# Fitting an antibody to an acidic, helical surface

A binder for this site on the plasmid stabilisation system protein of Mannheimia haemolytica faces mixed chemistry. Glutamates lie among leucines and isoleucines on a largely helical surface, beside a short loop. Covering the greasy side chains displaces water favorably, but burying a carboxylate without a partner is costly.

The target sequence is: MPKKLHNIYYTEEALIDLENIAISVSEFTGYASSGIRILEELENSINNLAIFPTMGVKGAIINTRELYHNGYRIVCEVKENEISIITIVHCSRLYP

The starting antibody Fv is: VH: QVQLVQSGSELKKPGASVKVSCKASGYTFTTSLMNWVRQAPGQGLEWMGWIRPSTGKPTYAQGFTGRFVFSLDTSVSTAYLQISSLKAEDTAVYYCARAPFLLNDGGRQFGYFDVWGQGTTVTVSS VL: DIQMTQSPSTLSASVGDRVTITCRASQSIDDFLAWYQQKPGKAPKLLIYKASSLQSGVPSRFSGSGSGTEFTLTISSLQPDDFATYYCQQVYSLSLTFGQGTKLEIK

Predicted starting complex, target first:
């Protein structure tokens, strides 16, 4: 029997955060490909939550957990069979 | 289902202005870039730029930084292309096209145009 | 800007033929390339993204290959519905650019 995988859902805020990250990285480098690559890296890190839903640390906001990847803070909420990605913020920015 | 429905064809005189609309449905409007593409008669596709629905910030391709303005109304999930001081060379079909961050197979991208509007023909003639 | 050059500009072929269309980038774009199909009077349709990934709903007779500067779109057995103009697009640079197009016509 394979391990039970959690379903991963992105909130509207998290998708907007991904857009802003991709565009900001691309503007810094001059290449849209840089933005696409950081999205793929973040997605890969997030997908590990489907197997290991409690990885990372207790979040600053109640009922959240935080995962760190490549200078980004990924904030999620873990429920029985699903994981909601709440926001994704660069660690150099204030959070909450 | 995801759709982009554009406003109807326009016949204009040189010096006039036109505003093309692109109404989105079937997805969360703020989660994809909205691109504009021009195709002159018998010619290829020319990327004009995009607008970020999440911030309203436009990015214009070189050659489109003057008379072309991208805007939005998020309350009706609609993007707009306005062209001022119309010239005969502005005669073209104008497409809107979305570039989502999540593809149907779960991949990420923001530069590939997976859904296009039907196009709006703008004709500028004396 | 990264220039995308397609060849041939026009291709005549018959139903059942294997067809190959080439796209060349003026500098390496890794695998950040899309292919679009456009029929007369219609909007373009995404066929291939990331050089070789088939978009959902696109027939499996379409395939893409290549990386760096040289890319190909192949139709393994041409169908009547495939007569159209095909465009490549790079998404490597912030200034997105299309190839000039390849018109695929009935021989």
């Amino acid at each position: 029997m394979p391990k039970k995988l959690h379903n991963i859902y992105y909130t509207e805020e998290a998708l907007i955060d991904l857009e802003n990250i991709a565009i900001s990285v691309s503007e810094f480098t001059g290449y849209a490909s840089s933005g696409i690559r950081i999205l793929e890296e973040l997605e890969n890190s997030i997908n590990n939550l489907a197997i290991f839903p409690t990885m990372g640390v207790k979040g600053a906001i109640i009922n959240t957990r935080e995962l760190y990847h490549n200078g980004y803070r990924i904030v999620c909420e873990v429920k029985e069979n699903e994981i909601s990605i709440i926001t994704i913020v660069h660690c150099s920015r204030l959070y909450p | 289902q995801v759709q982009l429905v554009q406003s109807g064809s326009e016949l204009k005189k040189p010096g006039a202005s036109v505003k093309v609309s692109c109404k989105a449905s079937g997805y969360t409007f703020t989660t994809s870039l909205m691109n504009w593409v021009r195709q002159a008669p018998g010619q290829g596709l020319e990327w004009m730029g995009w607008i970020r629905p999440s911030t309203g910030k436009p990015t214009y391709a070189q050659g489109f930084t003057g008379r072309f303005v991208f805007s939005l109304d998020t309350s009706v999930s609609t993007a707009y292309l306005q062209i001022s001081s119309l010239k005969a060379e502005d005669t073209a079909v104008y497409y809107c096209a979305r570039a989502p961050f999540l593809l149907n197979d779960g991949g990420r991208q923001f530069g590939y145009f997976d859904v296009w509007g039907q196009g709006t023909t703008v004709t500028v003639s004396s | 800007d990264i220039q995308m050059t397609q060849s041939p500009s026009t291709l005549s072929a018959s139903v059942g033929d294997r067809v190959t269309i080439t796209c060349r980038a003026s500098q390496s774009i890794d695998d950040f390339l899309a292919w679009y199909q456009q029929k007369p009077g219609k909007a373009p349709k995404l066929l291939i993204y990331k050089a070789s990934s088939l978009q959902s709903g696109v027939p499996s007779r379409f395939s893409g290959s290549g990386s760096g500067t040289e890319f190909t779109l192949t139709i393994s057995s041409l169908q009547p519905d495939d007569f159209a103009t095909y465009y490549c697009q790079q998404v490597y640079s912030l200034s997105l650019t299309f190839g000039q197009g390849t018109k695929l016509e009935i021989k």

All structures and outcomes here are computed, and none has been tested by experiment. H: and L: mark the antibody's heavy and light chains, each numbered sequentially, while unprefixed residues belong to the target. Each design is built on and compared with the parent sequence, the best so far.

## 1. L:Phe32Tyr + L:Ser93Lys

L:Phe32 rests on Ser33 and Ile36, and L:Ser93 on Tyr31. Is this variant predicted to bind less well than the parent sequence?

Result: No, about as well, so the parent stays. The tyrosine touches Ala32 and Ser33, and the lysine still lies against Tyr31. Neither new polar group finds a partner, which may explain the tie.

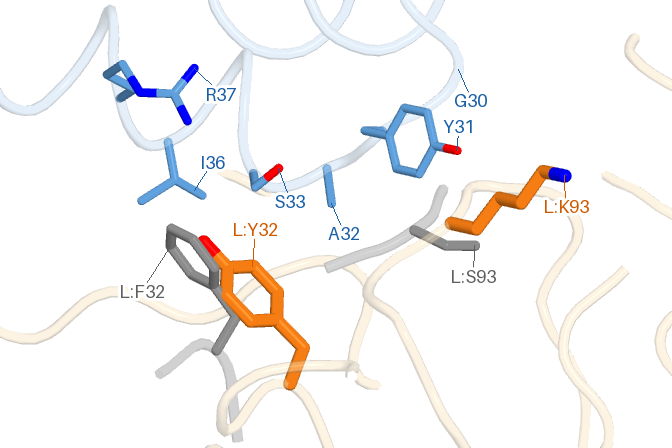
L:Phe32Tyr + L:Ser93Lys near Tyr31, Ser33 and Ile36, with old side chains gray, new ones orange and target residues blue. Dashes in these pictures mark polar contacts in a single prediction; the discussion ignores those that don't recur across predictions.

## 2. H:Arg108Pro + L:Ser93Lys

H:Arg108, in CDR-H3, lies against Leu39 and Glu43, while L:Ser93 touches Tyr31. Is the predicted binder better, worse or equivalent?

Result: Better, and both substitutions enter the parent sequence. The proline makes no lasting contact and the lysine keeps Tyr31. Elsewhere, H:Trp50 meets Ile23 and H:Arg52 bonds to Ser24 and Glu27, although contacts with Glu12 are lost. Proline may stiffen the loop helpfully, but its effect is not isolated.

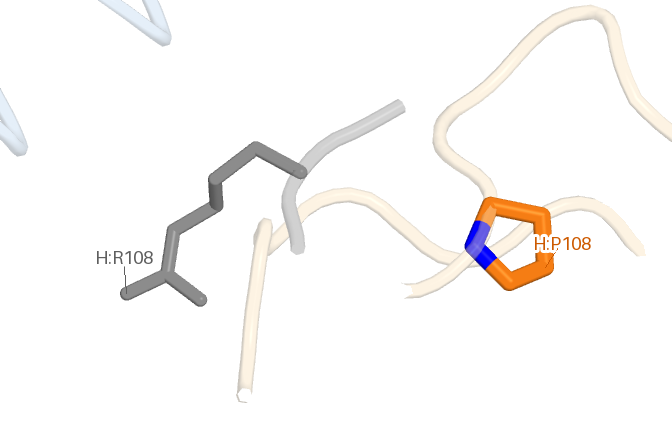
H:Arg108Pro, with the old binder overlaid on the new pose and no target residue near enough to draw.

## 3. L:Tyr92Arg + L:Lys93Asp + L:Leu96Met

L:Tyr92 lies against Tyr31 and Ser33, and its backbone hydrogen-bonds to Ala32 and Ser33. L:Lys93 touches Tyr31, and L:Leu96 grazes Ala32. Does the variant at least match the parent's predicted binding?

Result: No, it falls short. Arginine preserves the backbone bonds but loses the packing on Ser33, while the other two positions keep their contacts. The missing ring may matter, as may adding an aspartate near an acidic target.

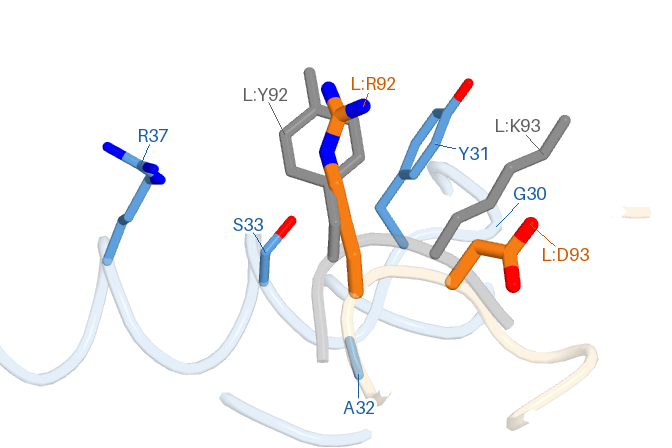
L:Tyr92Arg + L:Lys93Asp beside Tyr31, Ala32 and Ser33.

## 4. L:Phe32Asn + L:Tyr92Gln

L:Phe32 covers Ser33, Ile36 and Arg37, and L:Tyr92 covers Tyr31 and Ser33. Is binding expected to weaken?

Result: Yes, by a wide margin. The asparagine hardly reaches the target, and the salt bridge from L:Asp30 to Arg37 disappears. Glutamine adds a hydrogen bond to Ser33, apparently poor compensation for two aromatic surfaces.

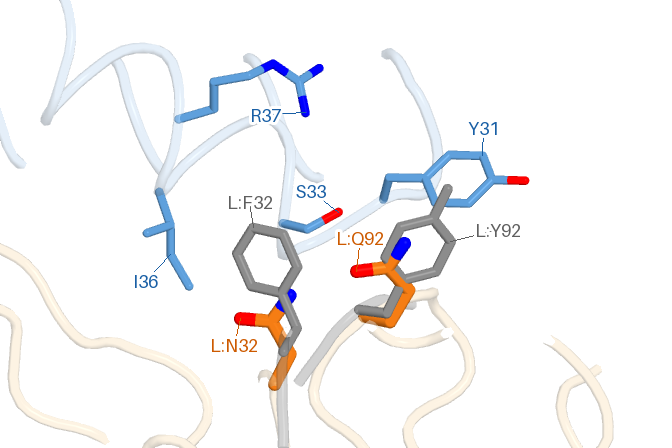
L:Phe32Asn + L:Tyr92Gln near Tyr31, Ser33, Ile36 and Arg37.

## 5. H:Arg52Tyr + H:Asn104Asp

H:Arg52 touches Ile23, hydrogen-bonds to Ser24 and forms a salt bridge with Glu27. H:Asn104 skims Glu43. Does the model make this binder better, worse or equivalent?

Result: Equivalent, so neither substitution is kept. The tyrosine hydrogen-bonds to Glu19 and lies along Asn20 and Ile23, plausibly replacing one useful set of contacts with another. The aspartate remains peripheral.

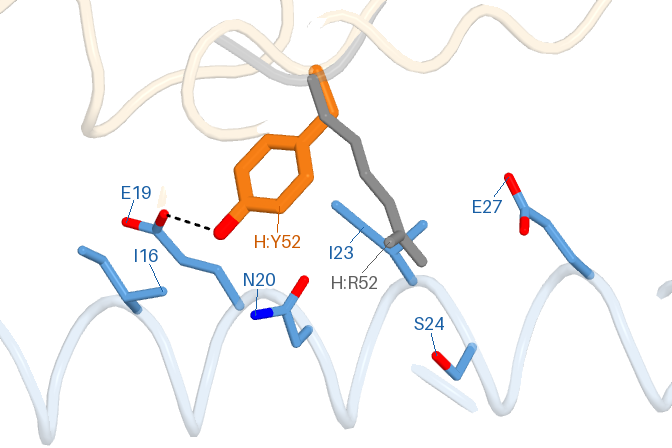
H:Arg52Tyr among Glu19, Asn20, Ile23, Ser24 and Glu27.

## 6. H:Trp50Asp + H:Ser54Glu + H:Leu103Arg

H:Trp50 covers Ile23, and H:Ser54 touches Ile16 and hydrogen-bonds to Glu19. H:Leu103 rests on Glu40, with a backbone bond to Glu43. Does predicted binding reach the parent's level?

Result: No, it falls far short. All three positions largely let go, and H:Arg52 and H:Thr59 lose Glu27. Two new carboxylates are probably repelled by the target's glutamates, and the arginine finds no salt bridge.

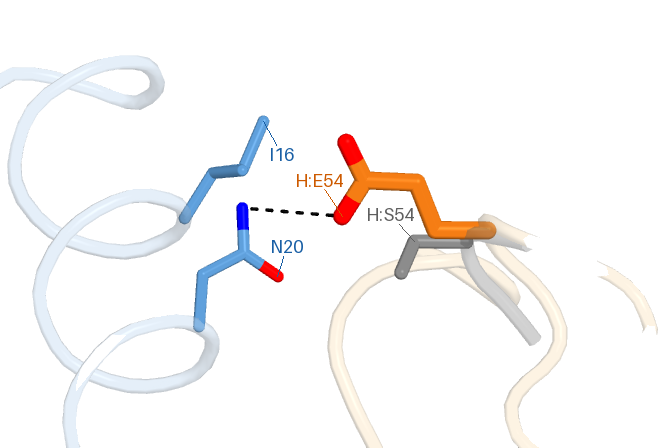
H:Ser54Glu near Ile16 and Asn20, with the old binder overlaid on the new pose.

## 7. H:Thr55Arg + H:Phe101Ile + L:Leu94Lys

H:Thr55 brushes Asn20 and H:Phe101 leans on Glu19. L:Leu94 sits against Gly30, their backbones hydrogen-bonded. Is this variant predicted to bind less well?

Result: Yes, less well. Locally it gains: the arginine bonds to Asn20, the isoleucine adds Leu18 and Leu39, and the lysine touches Glu27. However, H:Arg52 and H:Lys57 both lose their salt bridges to Glu27, which may outweigh those additions.

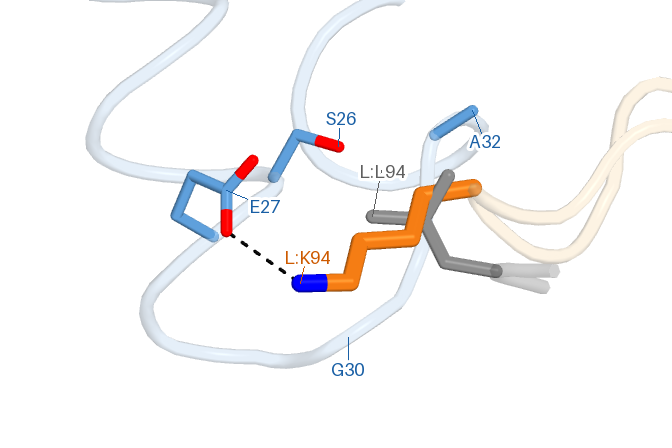
L:Leu94Lys beside Ser26, Glu27 and Gly30.

## 8. H:Gln109Asn + H:Tyr112Ile + L:Tyr92Ile

H:Gln109 touches Ile36 and hydrogen-bonds to Glu40, H:Tyr112 grazes Ile36, and L:Tyr92 spans Tyr31 and Ser33. Is predicted binding better, worse or equivalent?

Result: Far worse. The shorter asparagine loses both partners, H:Ile112 has no stable contact, and L:Ile92 gives up Tyr31 while retaining its backbone bonds. Smaller side chains seem to leave this region poorly filled.

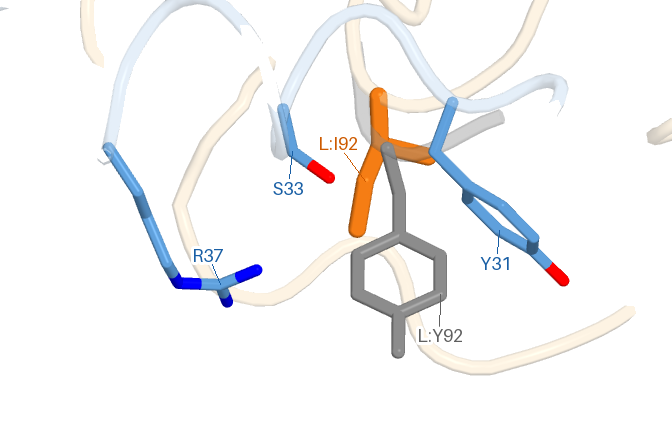
L:Tyr92Ile near Tyr31, Ser33 and Arg37.

## 9. H:Gln109His + L:Phe32Tyr

Both original residues touch Ile36. H:Gln109 also bonds to Glu40, and L:Phe32 reaches Ser33 and Arg37. Does the variant meet the parent's predicted standard?

Result: Yes, it matches it, and the parent is unchanged. Both new rings stay on Ile36, though the bond to Glu40 and the L:Asp30 bridge to Arg37 go. Those polar links appear dispensable here.

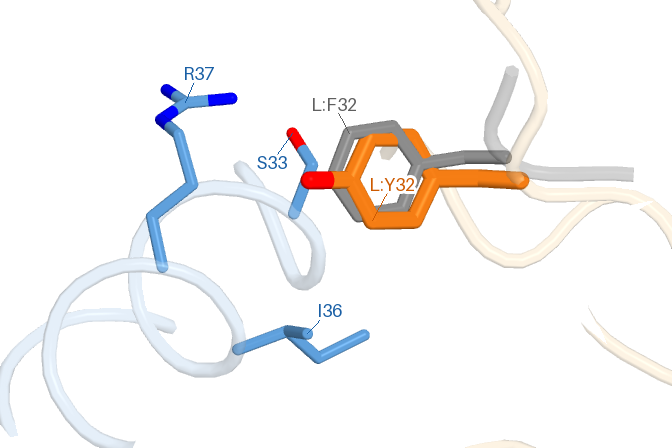
L:Phe32Tyr beside Ser33, Ile36 and Arg37.

## 10. H:Arg52Tyr + L:Tyr92Leu + L:Leu94Phe

H:Arg52 engages Ile23, Ser24 and Glu27, while L:Tyr92 and L:Leu94 hold the stretch from Gly30 to Ser33. Does modelled binding suffer?

Result: Yes, greatly. H:Tyr52 again bonds to Glu19, L:Leu92 drops one bond to Ser33, and L:Phe94 adds Ser26 and Ala32. L:Lys50 loses its salt bridge to Glu40. Since design 5 tolerates H:Arg52Tyr, the light-chain pair is the likelier cause.

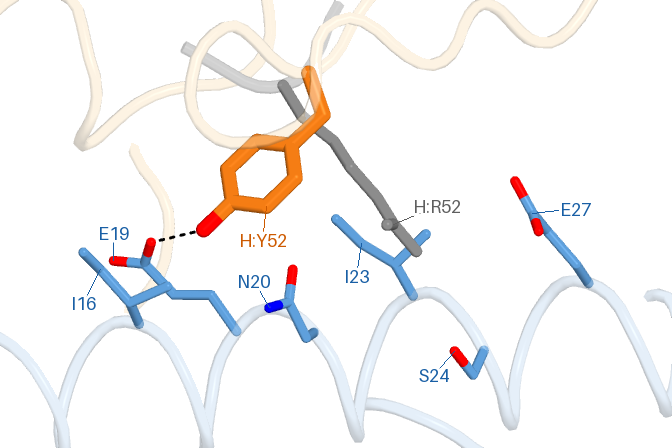
H:Arg52Tyr near Glu19, Ile23 and Glu27.

## 11. H:Leu103Asn + L:Tyr92Ile

H:Leu103 contacts Glu40 and Glu43, and L:Tyr92 rests on Tyr31 and Ser33. Should we expect a better, worse or equivalent binder?

Result: A worse one. Both positions keep their backbone bonds but shed packing, on Glu40 and Tyr31 respectively. The salt bridges to Glu27 vanish as H:Arg52 switches to Glu19. Backbone bonding alone seems insufficient.

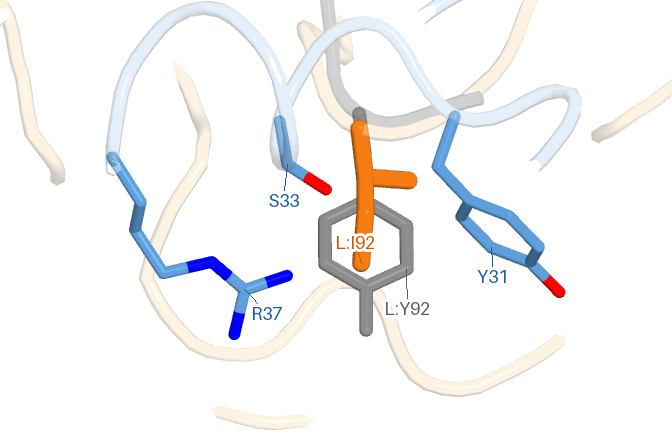
L:Tyr92Ile with Tyr31, Ser33 and Arg37.

## 12. H:Trp50Leu + H:Leu103Pro + L:Val91Ala

H:Trp50 covers Ile23, H:Leu103 contacts Glu40 and Glu43, and L:Val91 sits just within reach of Ala32, Ser33 and Ile36. Is predicted binding at least as good as the parent's?

Result: No, it is weaker. Leucine fails to reach Ile23, and alanine stays marginal. Proline touches Tyr10, Leu15 and Glu43 but loses the backbone bond to Glu43, plausibly because it has no amide hydrogen to donate.

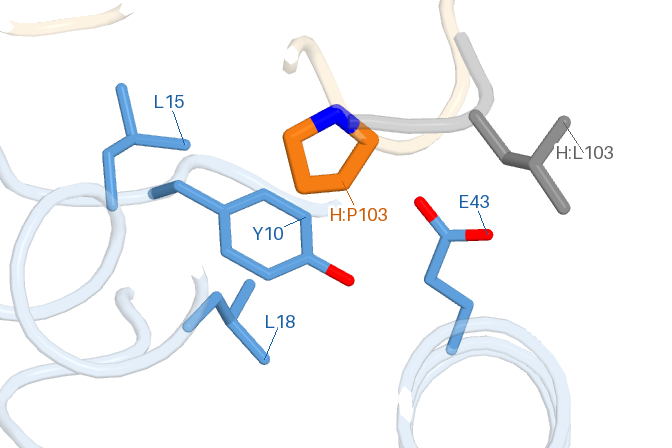
H:Leu103Pro near Tyr10, Leu15 and Glu43, with the old binder overlaid on the new pose.

## 13. H:Lys57Arg + H:Phe110Leu + L:Leu96Tyr

H:Lys57 pairs with Glu27, and L:Leu96 grazes Ala32. H:Phe110 nestles among Ala22, Ile23, Ser26, Ala32, Gly35 and Ile36. Is the variant expected to bind less well?

Result: No, about equally, and the parent stays. The arginine only skims Glu27, and the leucine retains just Ala22 and Ile36. The new tyrosine settles on Ala32, perhaps making up for some of the lost ring.

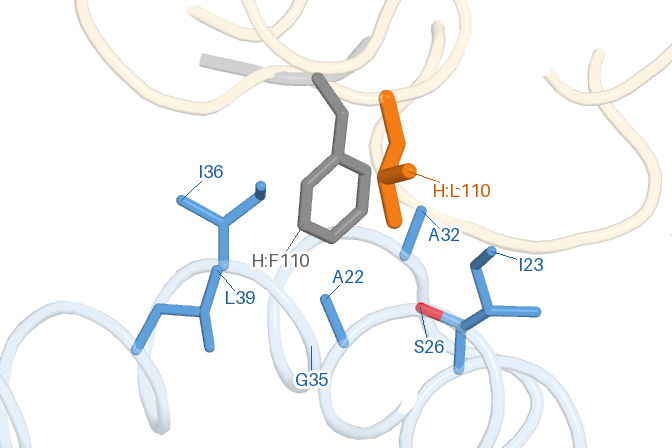
H:Phe110Leu among Ala22, Ile23, Ala32 and Ile36.

## 14. L:Tyr92Pro + L:Leu94Arg

L:Tyr92 makes backbone bonds to Ala32 and Ser33, and L:Leu94 to Gly30, with both also packing there. Is the prediction better, worse or equivalent?

Result: Far worse. Proline keeps the backbone-to-backbone bonds but loses the packing and the additional bond to Ser33. Arginine touches Gly30 without bonding to it. CDR-L3 probably no longer fits the target's loop.

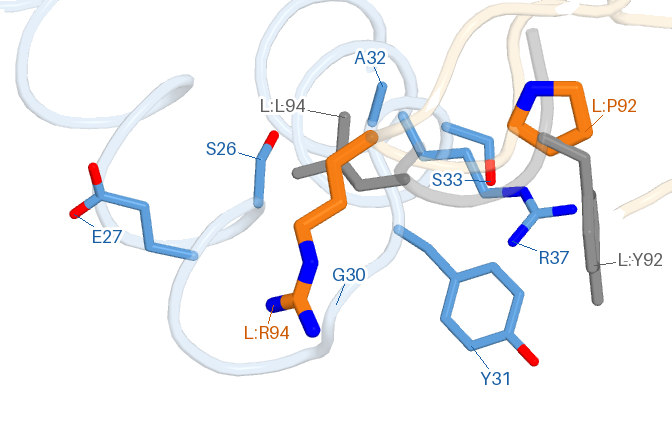
L:Tyr92Pro + L:Leu94Arg along Gly30, Tyr31, Ala32 and Ser33.

## 15. H:Thr59Asn + H:Tyr112Glu + L:Leu94Tyr

H:Thr59 hydrogen-bonds to Glu27, H:Tyr112 brushes Ile36, and L:Leu94 sits on Gly30. Does this variant keep up with the parent in predicted binding?

Result: No, it falls far behind. Neither new heavy-chain residue holds the target. The tyrosine keeps the backbone bond but packs against Ser26 and Ala32 instead of Gly30. A lost Glu27 partner and added negative charge could both contribute.

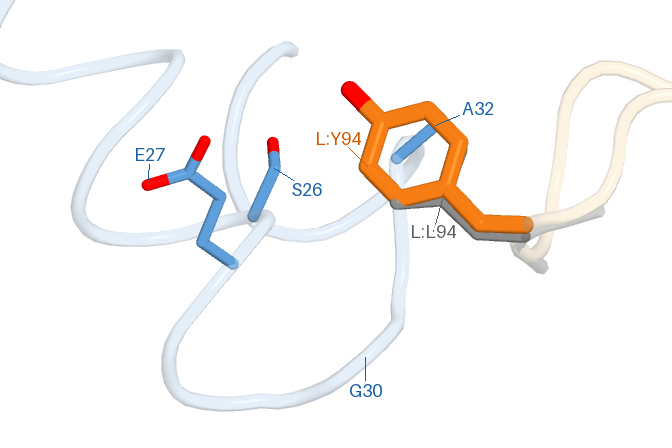
L:Leu94Tyr near Ser26, Gly30 and Ala32.

## 16. H:Ser54Asn + H:Thr55Lys

H:Ser54 touches Ile16 and bonds to Glu19, while H:Thr55 skims Asn20. Does predicted binding decline?

Result: No, it holds level, and neither substitution is adopted. Asparagine keeps Ile16 but drops the Glu19 bond, and lysine finds no partner. That bond seems expendable, and unpaired positive charge brings no evident benefit.

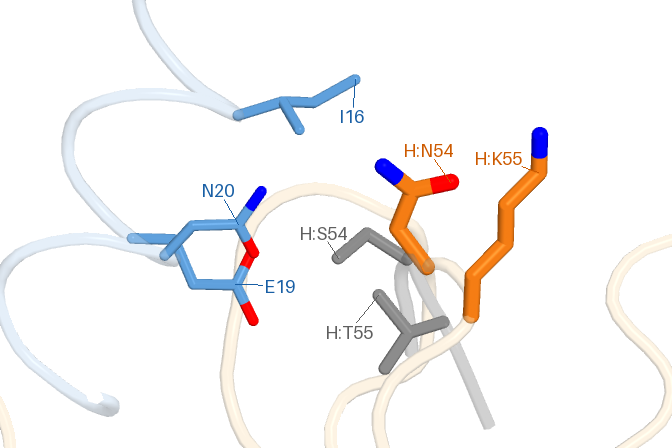
H:Ser54Asn + H:Thr55Lys near Ile16, Glu19 and Asn20.

## 17. H:Thr30Arg + H:Leu33Ala + L:Phe32Tyr

H:Thr30 hardly reaches Glu12 and Glu19, H:Leu33 rests on Ile23, and L:Phe32 covers Ser33, Ile36 and Arg37. Is the modelled binder better, worse or equivalent?

Result: Better, and all three substitutions are carried forward. The arginine forms a salt bridge with Glu12 and lies along Ile16. The alanine's backbone bonds to Glu19, perhaps because a smaller side chain allows closer approach. The tyrosine keeps Ser33 and Ile36, and its ties in designs 1 and 9 point toward the heavy-chain pair as the source of the gain.

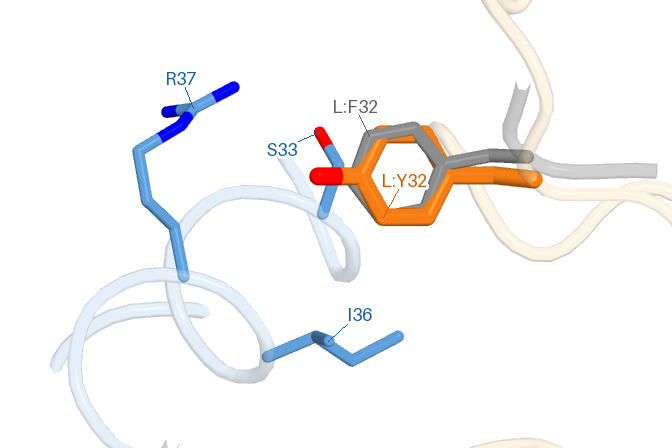
L:Phe32Tyr against Ser33, Ile36 and Arg37.

## 18. H:Ala33Ile + L:Tyr32Ile + L:Leu94Ser

H:Ala33 bonds to Glu19, L:Tyr32 covers Ser33 and Ile36, and L:Leu94 touches Ser26, Glu27 and Gly30. Does the variant equal its parent in predicted binding?

Result: No, it falls short. H:Ile33 trades the Glu19 bond for contact with Ile23, and L:Ile32 loses Ile36. The serine hydrogen-bonds to the target backbone around the loop, apparently without offsetting these losses.

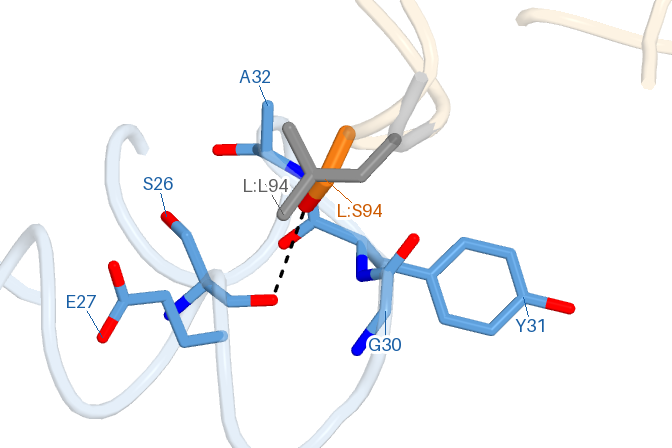
L:Leu94Ser beside Ser26, Gly30, Tyr31 and Ala32.

## What this target wants

Design 17 is the best overall, with a confidently modelled interface and far better predicted binding than the start. It carries H:Thr30Arg + H:Leu33Ala + H:Arg108Pro + L:Phe32Tyr + L:Ser93Lys.

Its sequence is: VH: QVQLVQSGSELKKPGASVKVSCKASGYTFRTSAMNWVRQAPGQGLEWMGWIRPSTGKPTYAQGFTGRFVFSLDTSVSTAYLQISSLKAEDTAVYYCARAPFLLNDGGPQFGYFDVWGQGTTVTVSS VL: DIQMTQSPSTLSASVGDRVTITCRASQSIDDYLAWYQQKPGKAPKLLIYKASSLQSGVPSRFSGSGSGTEFTLTISSLQPDDFATYYCQQVYKLSLTFGQGTKLEIK

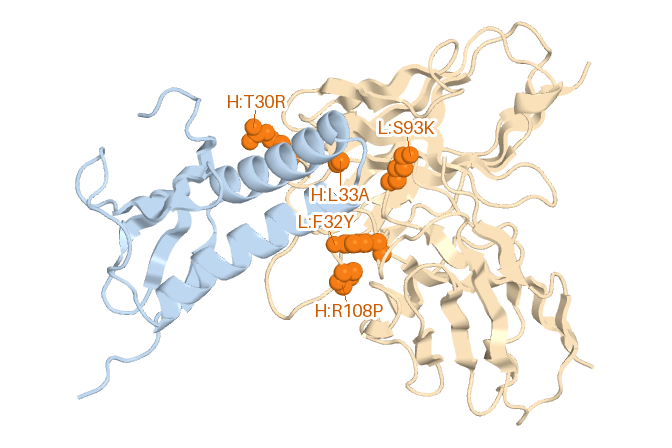
The final complex, with the target pale blue, the binder pale orange and side chains that differ from the start as orange spheres.

The predictions favor well-placed partners for the glutamates: H:Arg30 for Glu12, the backbone of a small H:Ala33 for Glu19, and L:Lys50 for Glu40. Glu27 is held by H:Trp50, H:Arg52, H:Lys57 and H:Thr59, although tyrosine is tolerated at H:52.

They also favor nonpolar cover, with H:Trp50 on Ile23, H:Phe101 and H:Leu103 around Leu18, H:Phe110 between Ala22 and Ile36, and an aromatic ring at L:32. At the target's loop, the preferred pair is L:Tyr92 and L:Leu94, which combine packing with backbone bonds. Every design replacing either fares worse, though always alongside other substitutions.

The changes to avoid, by these predictions, are adding carboxylates in CDR-H2 near the acidic helix, stripping the light chain's aromatic rings, and trading snug packing for extra side-chain hydrogen bonds.